Student: The target is a kinesin motor domain-containing protein from Gammaproteobacteria.

Target sequence: MQFILRIRPINHSDLGSECPYLVDEDDYAMYANGLLDDIASEVGVLSVSRSGDSLNIDVDDKIDEKQLKEIVKPYFSNDRFCKYRFVSLDVMS

Starting nanobody, numbered sequentially along the chain: QVQLQESGGGLVQPGGSLRLSCAASGTIVRYFKMGWYRQAPGKERELVASINSLGRTKYAESVEGRFTISRDNVKNTLYLQMNSLKPEDTAMYYCRDFSRNSWGQGTQVTVSS

The two are predicted to dock like this:
């Protein structure tokens, strides 16, 4: 089963005490590749690839959308550091 | 710039133990997937163990149950505890930061009777 995880860079509306400045394009790409590597290490994830702001995630057939949301959610929770933001997770038909 | 410095290698008898350390600067070991690789003479460098930013670990089949990867987020240091060492574990061991594709200089582990 294949899913697409969409993320975005930090924008001005995200700025605050824990994220005081925008992240340049090279640093954002590094963080996005780090997210790819992190998700690829999860049980049930078969492969991950990235094209810009989109991560294509191939999972074991026993993993549904709800389960994958729970698998990826910690990578966006309690983030005190300015890396990226969650946009959406959708099934690829 | 990422700097990774391995230590803790040495000569040990079969069945012995070693703990490798990788002191990191220019990166934060908690943020990124980190790993240990090894390369024996005449062989390709192979992944031994990895740990991701949430602490998910993976091991090569040949070391599972004997080696443990861990990190100390305060000291910004990655560890590899190696137990029940075998002659086939003899190799140069390298620390890697996956996101920056950065490597340390290596530390030699030699297991011989």
């Amino acid at each position: 089963m294949q899913f697409i995880l969409r993320i975005r860079p930090i924008n001005h509306s995200d700025l605050g005490s824990e994220c005081p400045y925008l992240v340049d394009e090279d640093d954002y790409a590094m963080y996005a590749n780090g997210l790819l590597d992190d998700i690829a290490s999860e049980v049930g994830v078969l492969s991950v690839s990235r094209s810009g702001d989109s991560l294509n995630i191939d999972v074991d057939d026993k993993i549904d959308e709800k389960q994958l949301k729970e698998i990826v959610k910690p990578y966006f929770s309690n983030d005190r550091f300015c890396k990226y933001r969650f946009v959406s997770l959708d099934v690829m038909s | 710039q990422v700097q990774l410095q391995e230590s803790g290698g040495g000569l040990v008898q079969p069945g012995g133990s070693l703990r490798l350390s990788c002191a990191a600067s220019g990166t934060i070991v908690r943020y990124f997937k980190m790993g240990w690789y090894r390369q024996a003479p005449g062989k390709e460098r192979e992944l031994v163990a990895s740990i991701n930013s949430l602490g998910r670990t993976k091991y090569a089949e040949s070391v599972e149950g004997r080696f443990t990867i861990s990190r100390d987020n305060v000291k910004n240091t990655l560890y590899l505890q190696m137990n029940s060492l075998k002659p086939e574990d003899t190799a140069m061991y390298y620390c890697r930061d996956f996101s920056r594709n950065s490597w340390g200089q290596g530390t030699q582990v030699t297991v011989s009777s």

Tutor: All the structures and binding effects we discuss are predicted by computation rather than measured in a laboratory.

Student: What does N52K+S53F do in the binder's CDR2?

Tutor: Predicted affinity falls. Binder N52 hydrogen-bonds to target D38 and Y75, and binder S53 also bonds to D38. The variant cannot be placed reliably, but larger side chains probably disrupt this polar network. The starting design remains the parent sequence.

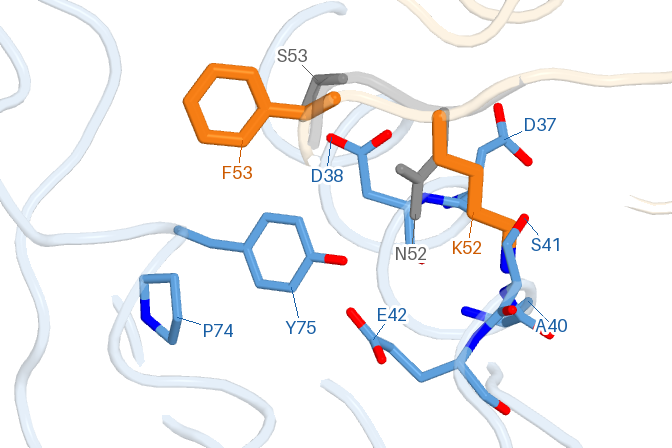
N52K+S53F laid onto the parent's pose near target D38 and Y75, with old side chains gray, new ones orange and target residues blue. Each close-up shows one of several predicted models, with close polar atoms joined by dashes; the text counts only contacts that most of the models share.

Student: And K33R, in CDR1?

Tutor: It is expected to enhance affinity and joins the parent sequence. Lysine lies against target D37 and hydrogen-bonds to target S41, while arginine rests against both. Binder N52 now bonds to S41 instead of packing there, and binder F98 and the S99 backbone engage D37. Arginine's broad, positive tip may settle the loops around this acidic spot.

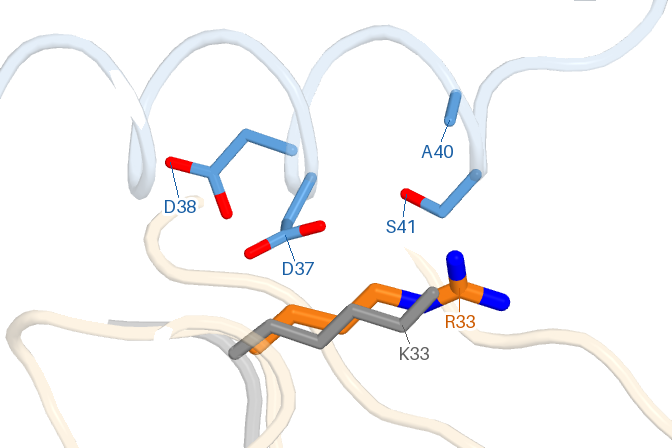
K33R beside target D37 and S41.

Student: What about L54I, in CDR2?

Tutor: It ranks about level, so leucine stays. Both isomers contact target P74 and Y75, which seem to suit a hydrophobic side chain. Isoleucine loses contact with target R80, and binder R30 comes near that like charge, perhaps offsetting a new bond from binder R56 to the target's I71 backbone.

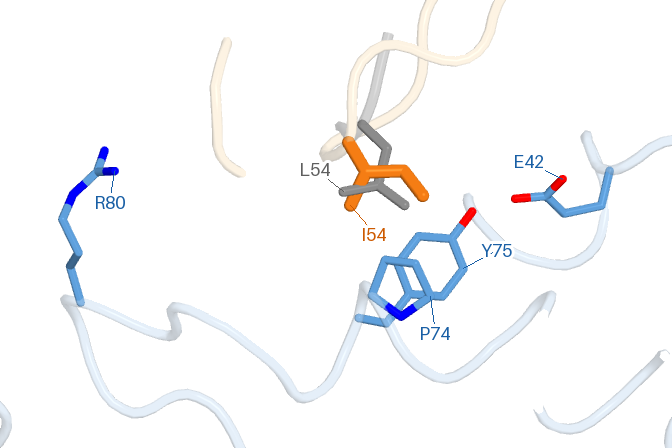
L54I near target P74, Y75 and R80.

Student: How does L54Q+S99N fare?

Tutor: It scores below the parent sequence. There, binder L54 nestles against target P74, Y75 and R80, and the backbone of S99 in CDR3 bonds to target D37. Glutamine may weaken the hydrophobic contact, but the new geometry is uncertain and either edit could be responsible.

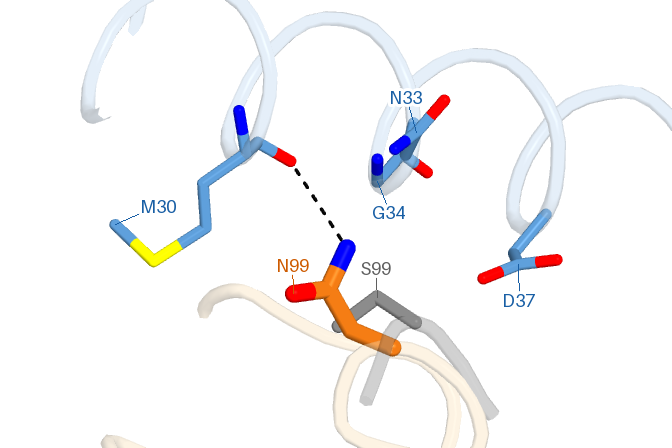
S99N near target M30, N33, G34 and D37.

Student: What happens with I28L+R33S, in CDR1?

Tutor: Predicted affinity falls sharply, and no dependable pose emerges. Binder I28 has no lasting target contact, whereas R33 covers target D37 and S41. Serine's short reach is the likelier cause, though the pair doesn't isolate it.

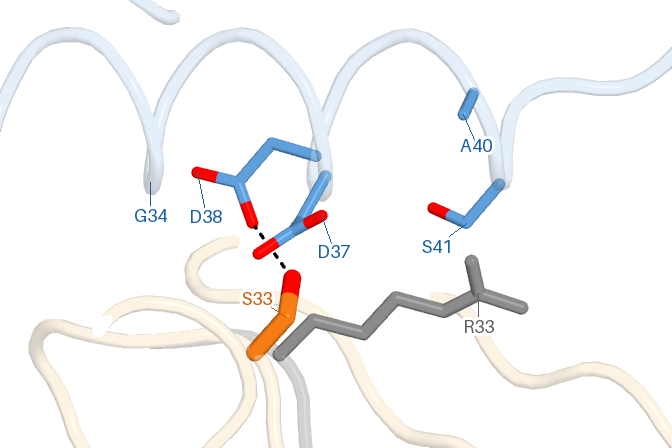
R33S beside target D37 and S41.

Student: And Y31R+R33Y?

Tutor: This design is far less likely to bind, by the model. Binder Y31 only grazes target D38 and K83, while tyrosine at 33 removes the positive charge beside target D37. That loss may matter, but the edits are confounded and their new contacts unresolved.

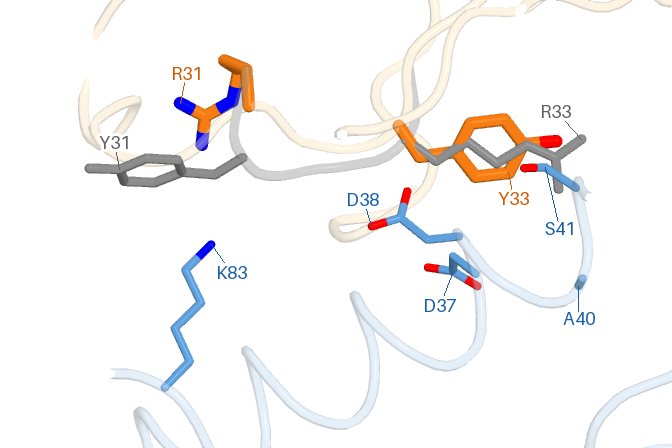
Y31R+R33Y near target D37, D38, S41 and K83.

Student: What does F98H+R100Q do in CDR3?

Tutor: Predicted affinity hardly moves, and neither edit is kept. Histidine only brushes target D37, where phenylalanine packs, and glutamine preserves arginine's contact with target M30. Binder R30 gains a salt bridge to target D79, which binder Y31 also touches, so gains and losses may cancel.

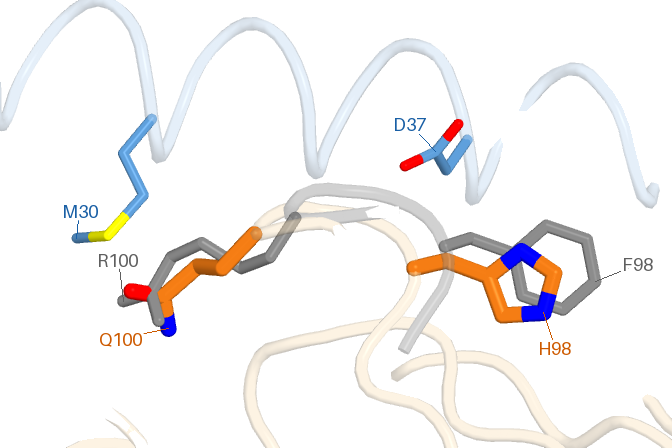
F98H+R100Q beside target D37 and M30.

Student: How about R56K+F98I?

Tutor: It ranks lower. In the parent sequence, binder R56 forms a salt bridge with target E42, and binder F98 leans on target D37. The edits preserve charge and hydrophobicity respectively, so shape may matter, but without a trustworthy structure the cause stays open.

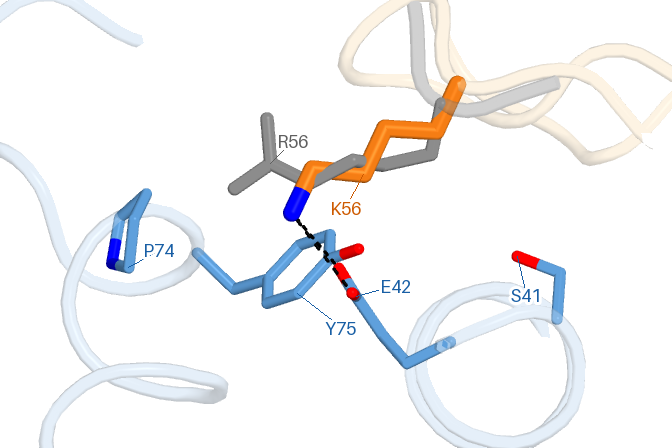
R56K near target S41 and E42.

Student: What about L54E alone?

Tutor: It is expected to reduce affinity greatly. The model cannot position this design with confidence. Although target R80 offers a positive partner, placing a carboxylate against target P74 and Y75 probably sacrifices leucine's packing and strips water from a charge.

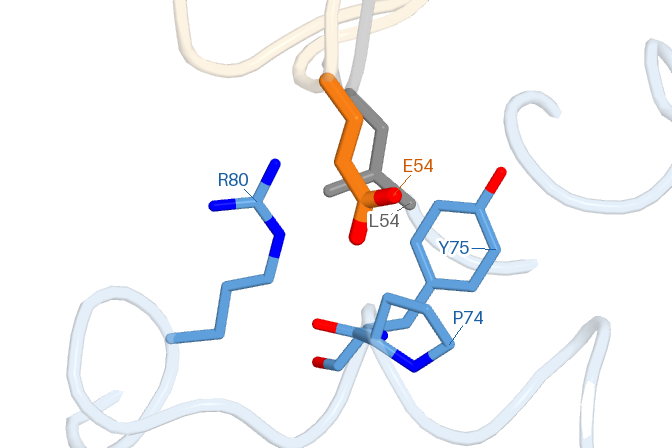
L54E laid onto the parent's pose near target P74, Y75 and R80.

Student: And R33H?

Tutor: That scores below the parent sequence, with no clear binding arrangement. Histidine is shorter and mostly neutral, so it probably cannot reproduce arginine's fit over target D37 and S41.

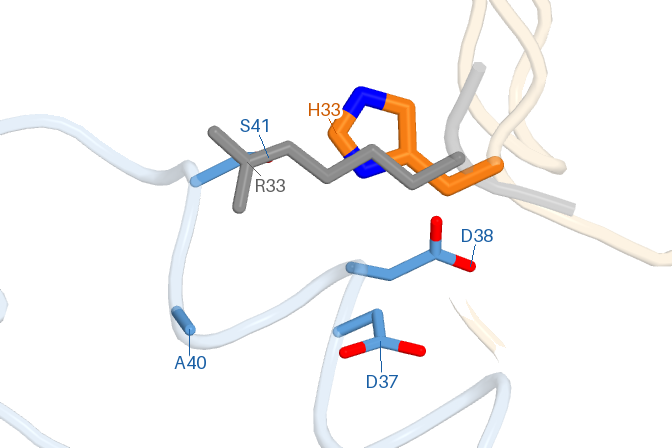
R33H beside target D37 and S41.

Student: What comes of R56H+K58Q, in CDR2?

Tutor: Predicted affinity rises markedly, and both edits enter the parent sequence. Histidine stays against target E42, swapping the salt bridge for a hydrogen bond. Lysine at 58 skims target A40 and S41, and glutamine skims only S41. Binder N52 gains a bond to E42, and binder R30 a salt bridge to target D79. A better overall fit may explain the gain, but neither edit can take sole credit.

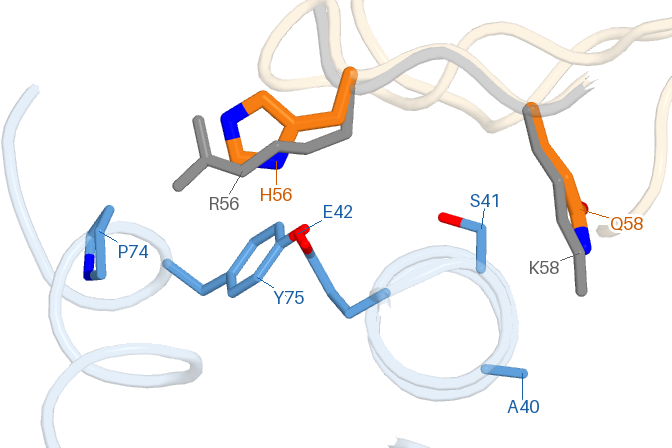
R56H+K58Q near target A40, S41 and E42.

Student: What does R100S do?

Tutor: The ranking is essentially unchanged, so the parent sequence stays. Arginine now only grazes target M30, and serine makes no stable contact, so there seems little to lose.

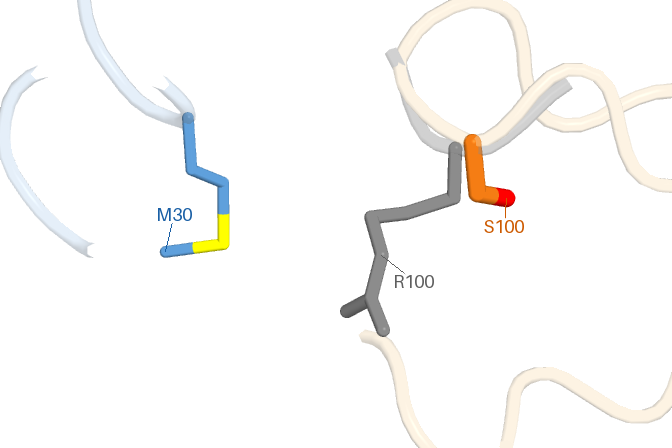
R100S near target M30.

Student: And V29I+R100S?

Tutor: This design ranks higher and becomes the parent sequence. Binder position 29, in CDR1, has no steady target contact before or after, and serine again gives up the light touch on target M30. Binder Q58 now packs against target S41 and bonds to its backbone. Since R100S alone is neutral, V29I seems to help indirectly, perhaps together with it, though its contacts don't show how.

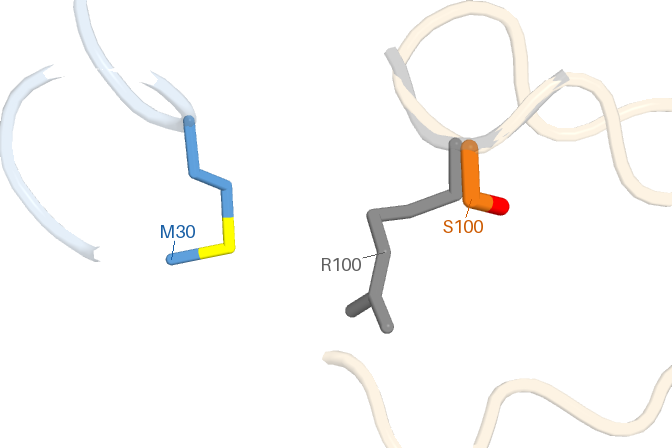
R100S, from V29I+R100S, near target M30.

Student: How does R33A fare?

Tutor: It scores far below the parent sequence and has no reliable pose. A methyl group presumably cannot span target D37 and S41 as arginine does. This single edit supports the case for a long, positive side chain here.

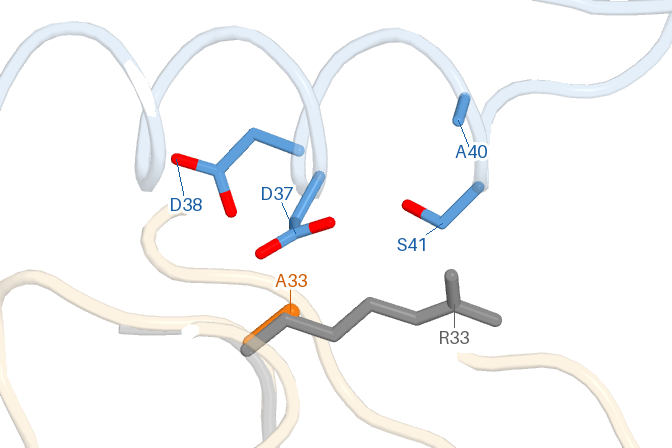
R33A beside target D37 and S41.

Student: What about Y31L+S99K?

Tutor: By the model, it is much less likely to bind. In the parent sequence, binder Y31 rests against target K83, and the binder's S99 backbone bonds to target D37. The new contacts are uncertain, and losing the ring, accommodating a long charged lysine, or both could hurt.

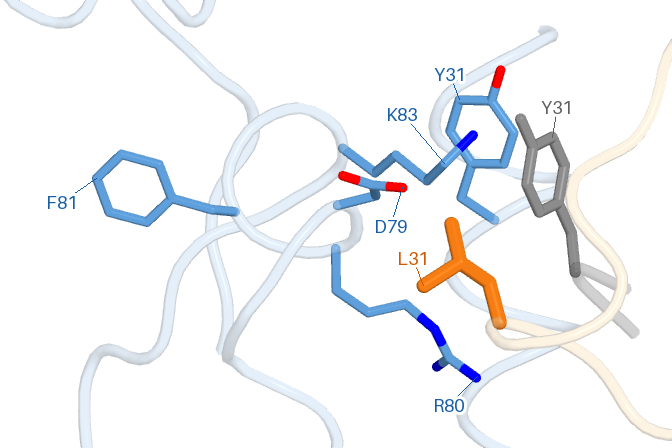
Binder Y31L near target D79, F81 and K83.

Student: And S99V?

Tutor: Predicted affinity rises, and valine is carried forward. It keeps the backbone hydrogen bond to target D37 and adds packing against target M30, N33 and G34. A compact, nonpolar branch appears to fill space along the helix that serine leaves empty.

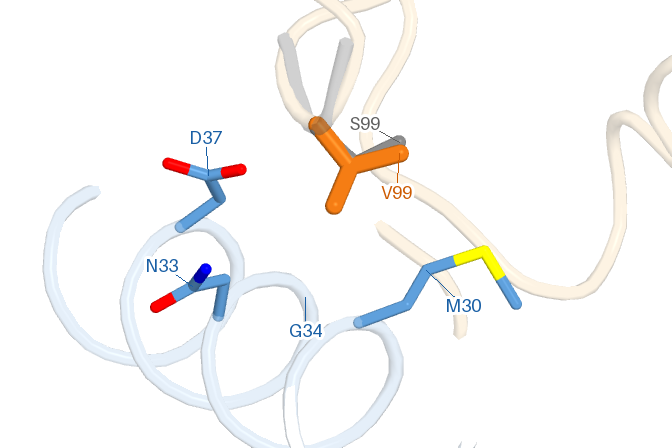
S99V beside target M30, N33, G34 and D37.

Student: What does F98N do?

Tutor: It is expected to reduce affinity substantially, so phenylalanine stays. Asparagine still contacts target D37 and adds a hydrogen bond, while binder Y31 gains contacts with target Y31 and D79. However, binder V99 loses its bond to D37 and its contact with target M30, and binder L54 leaves target R80. The ring may support an arrangement worth more than the new bonds.

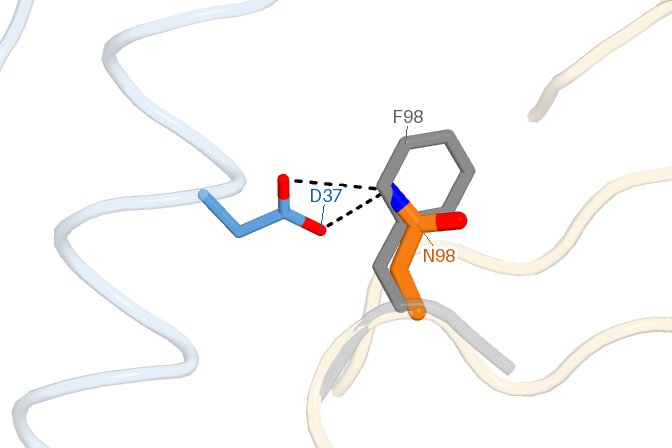
F98N beside target D37.

Student: Which design ranks highest overall?

Tutor: V29I+K33R+R56H+K58Q+S99V+R100S, which scores far above the start and has a confidently predicted interface.

Its sequence is: QVQLQESGGGLVQPGGSLRLSCAASGTIIRYFRMGWYRQAPGKERELVASINSLGHTQYAESVEGRFTISRDNVKNTLYLQMNSLKPEDTAMYYCRDFVSNSWGQGTQVTVSS

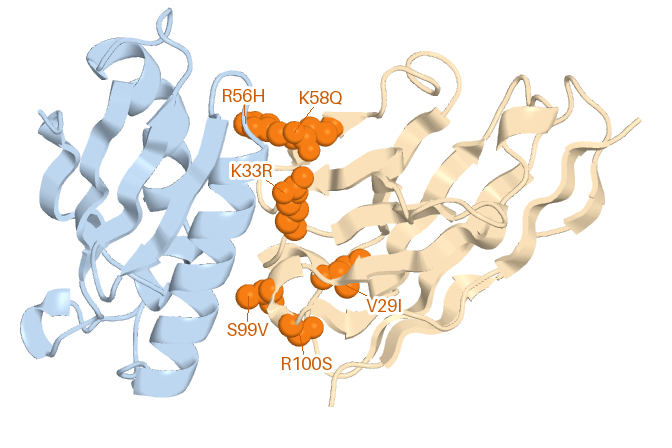
The final complex, with the target pale blue, the binder pale orange and side chains that differ from the start as orange spheres.

Student: What does this target want from a binder?

Tutor: The predictions favor a close fit along the target's stretch from M30 to E42. Around target D37, they prefer a long, positive arginine at binder 33, a ring at 98 and a compact, nonpolar valine at 99. Binder F32, never varied, adds packing near target M30.

In CDR2, they favor small, polar N52 and S53 bonding to target D38, and a hydrophobic residue at 54 against target P74 and Y75. Binder H56 and Q58 together suit target E42 and S41 better than the original positive pair. Binder R30 and Y31 reach target D79 and K83, while binder I29 seems to help indirectly and position 100 tolerates change.

They disfavor short or neutral residues at binder 33, a negative charge at 54, enlarging 52 and 53 together, and trading the ring at 98 for a small amide, even one that adds a hydrogen bond.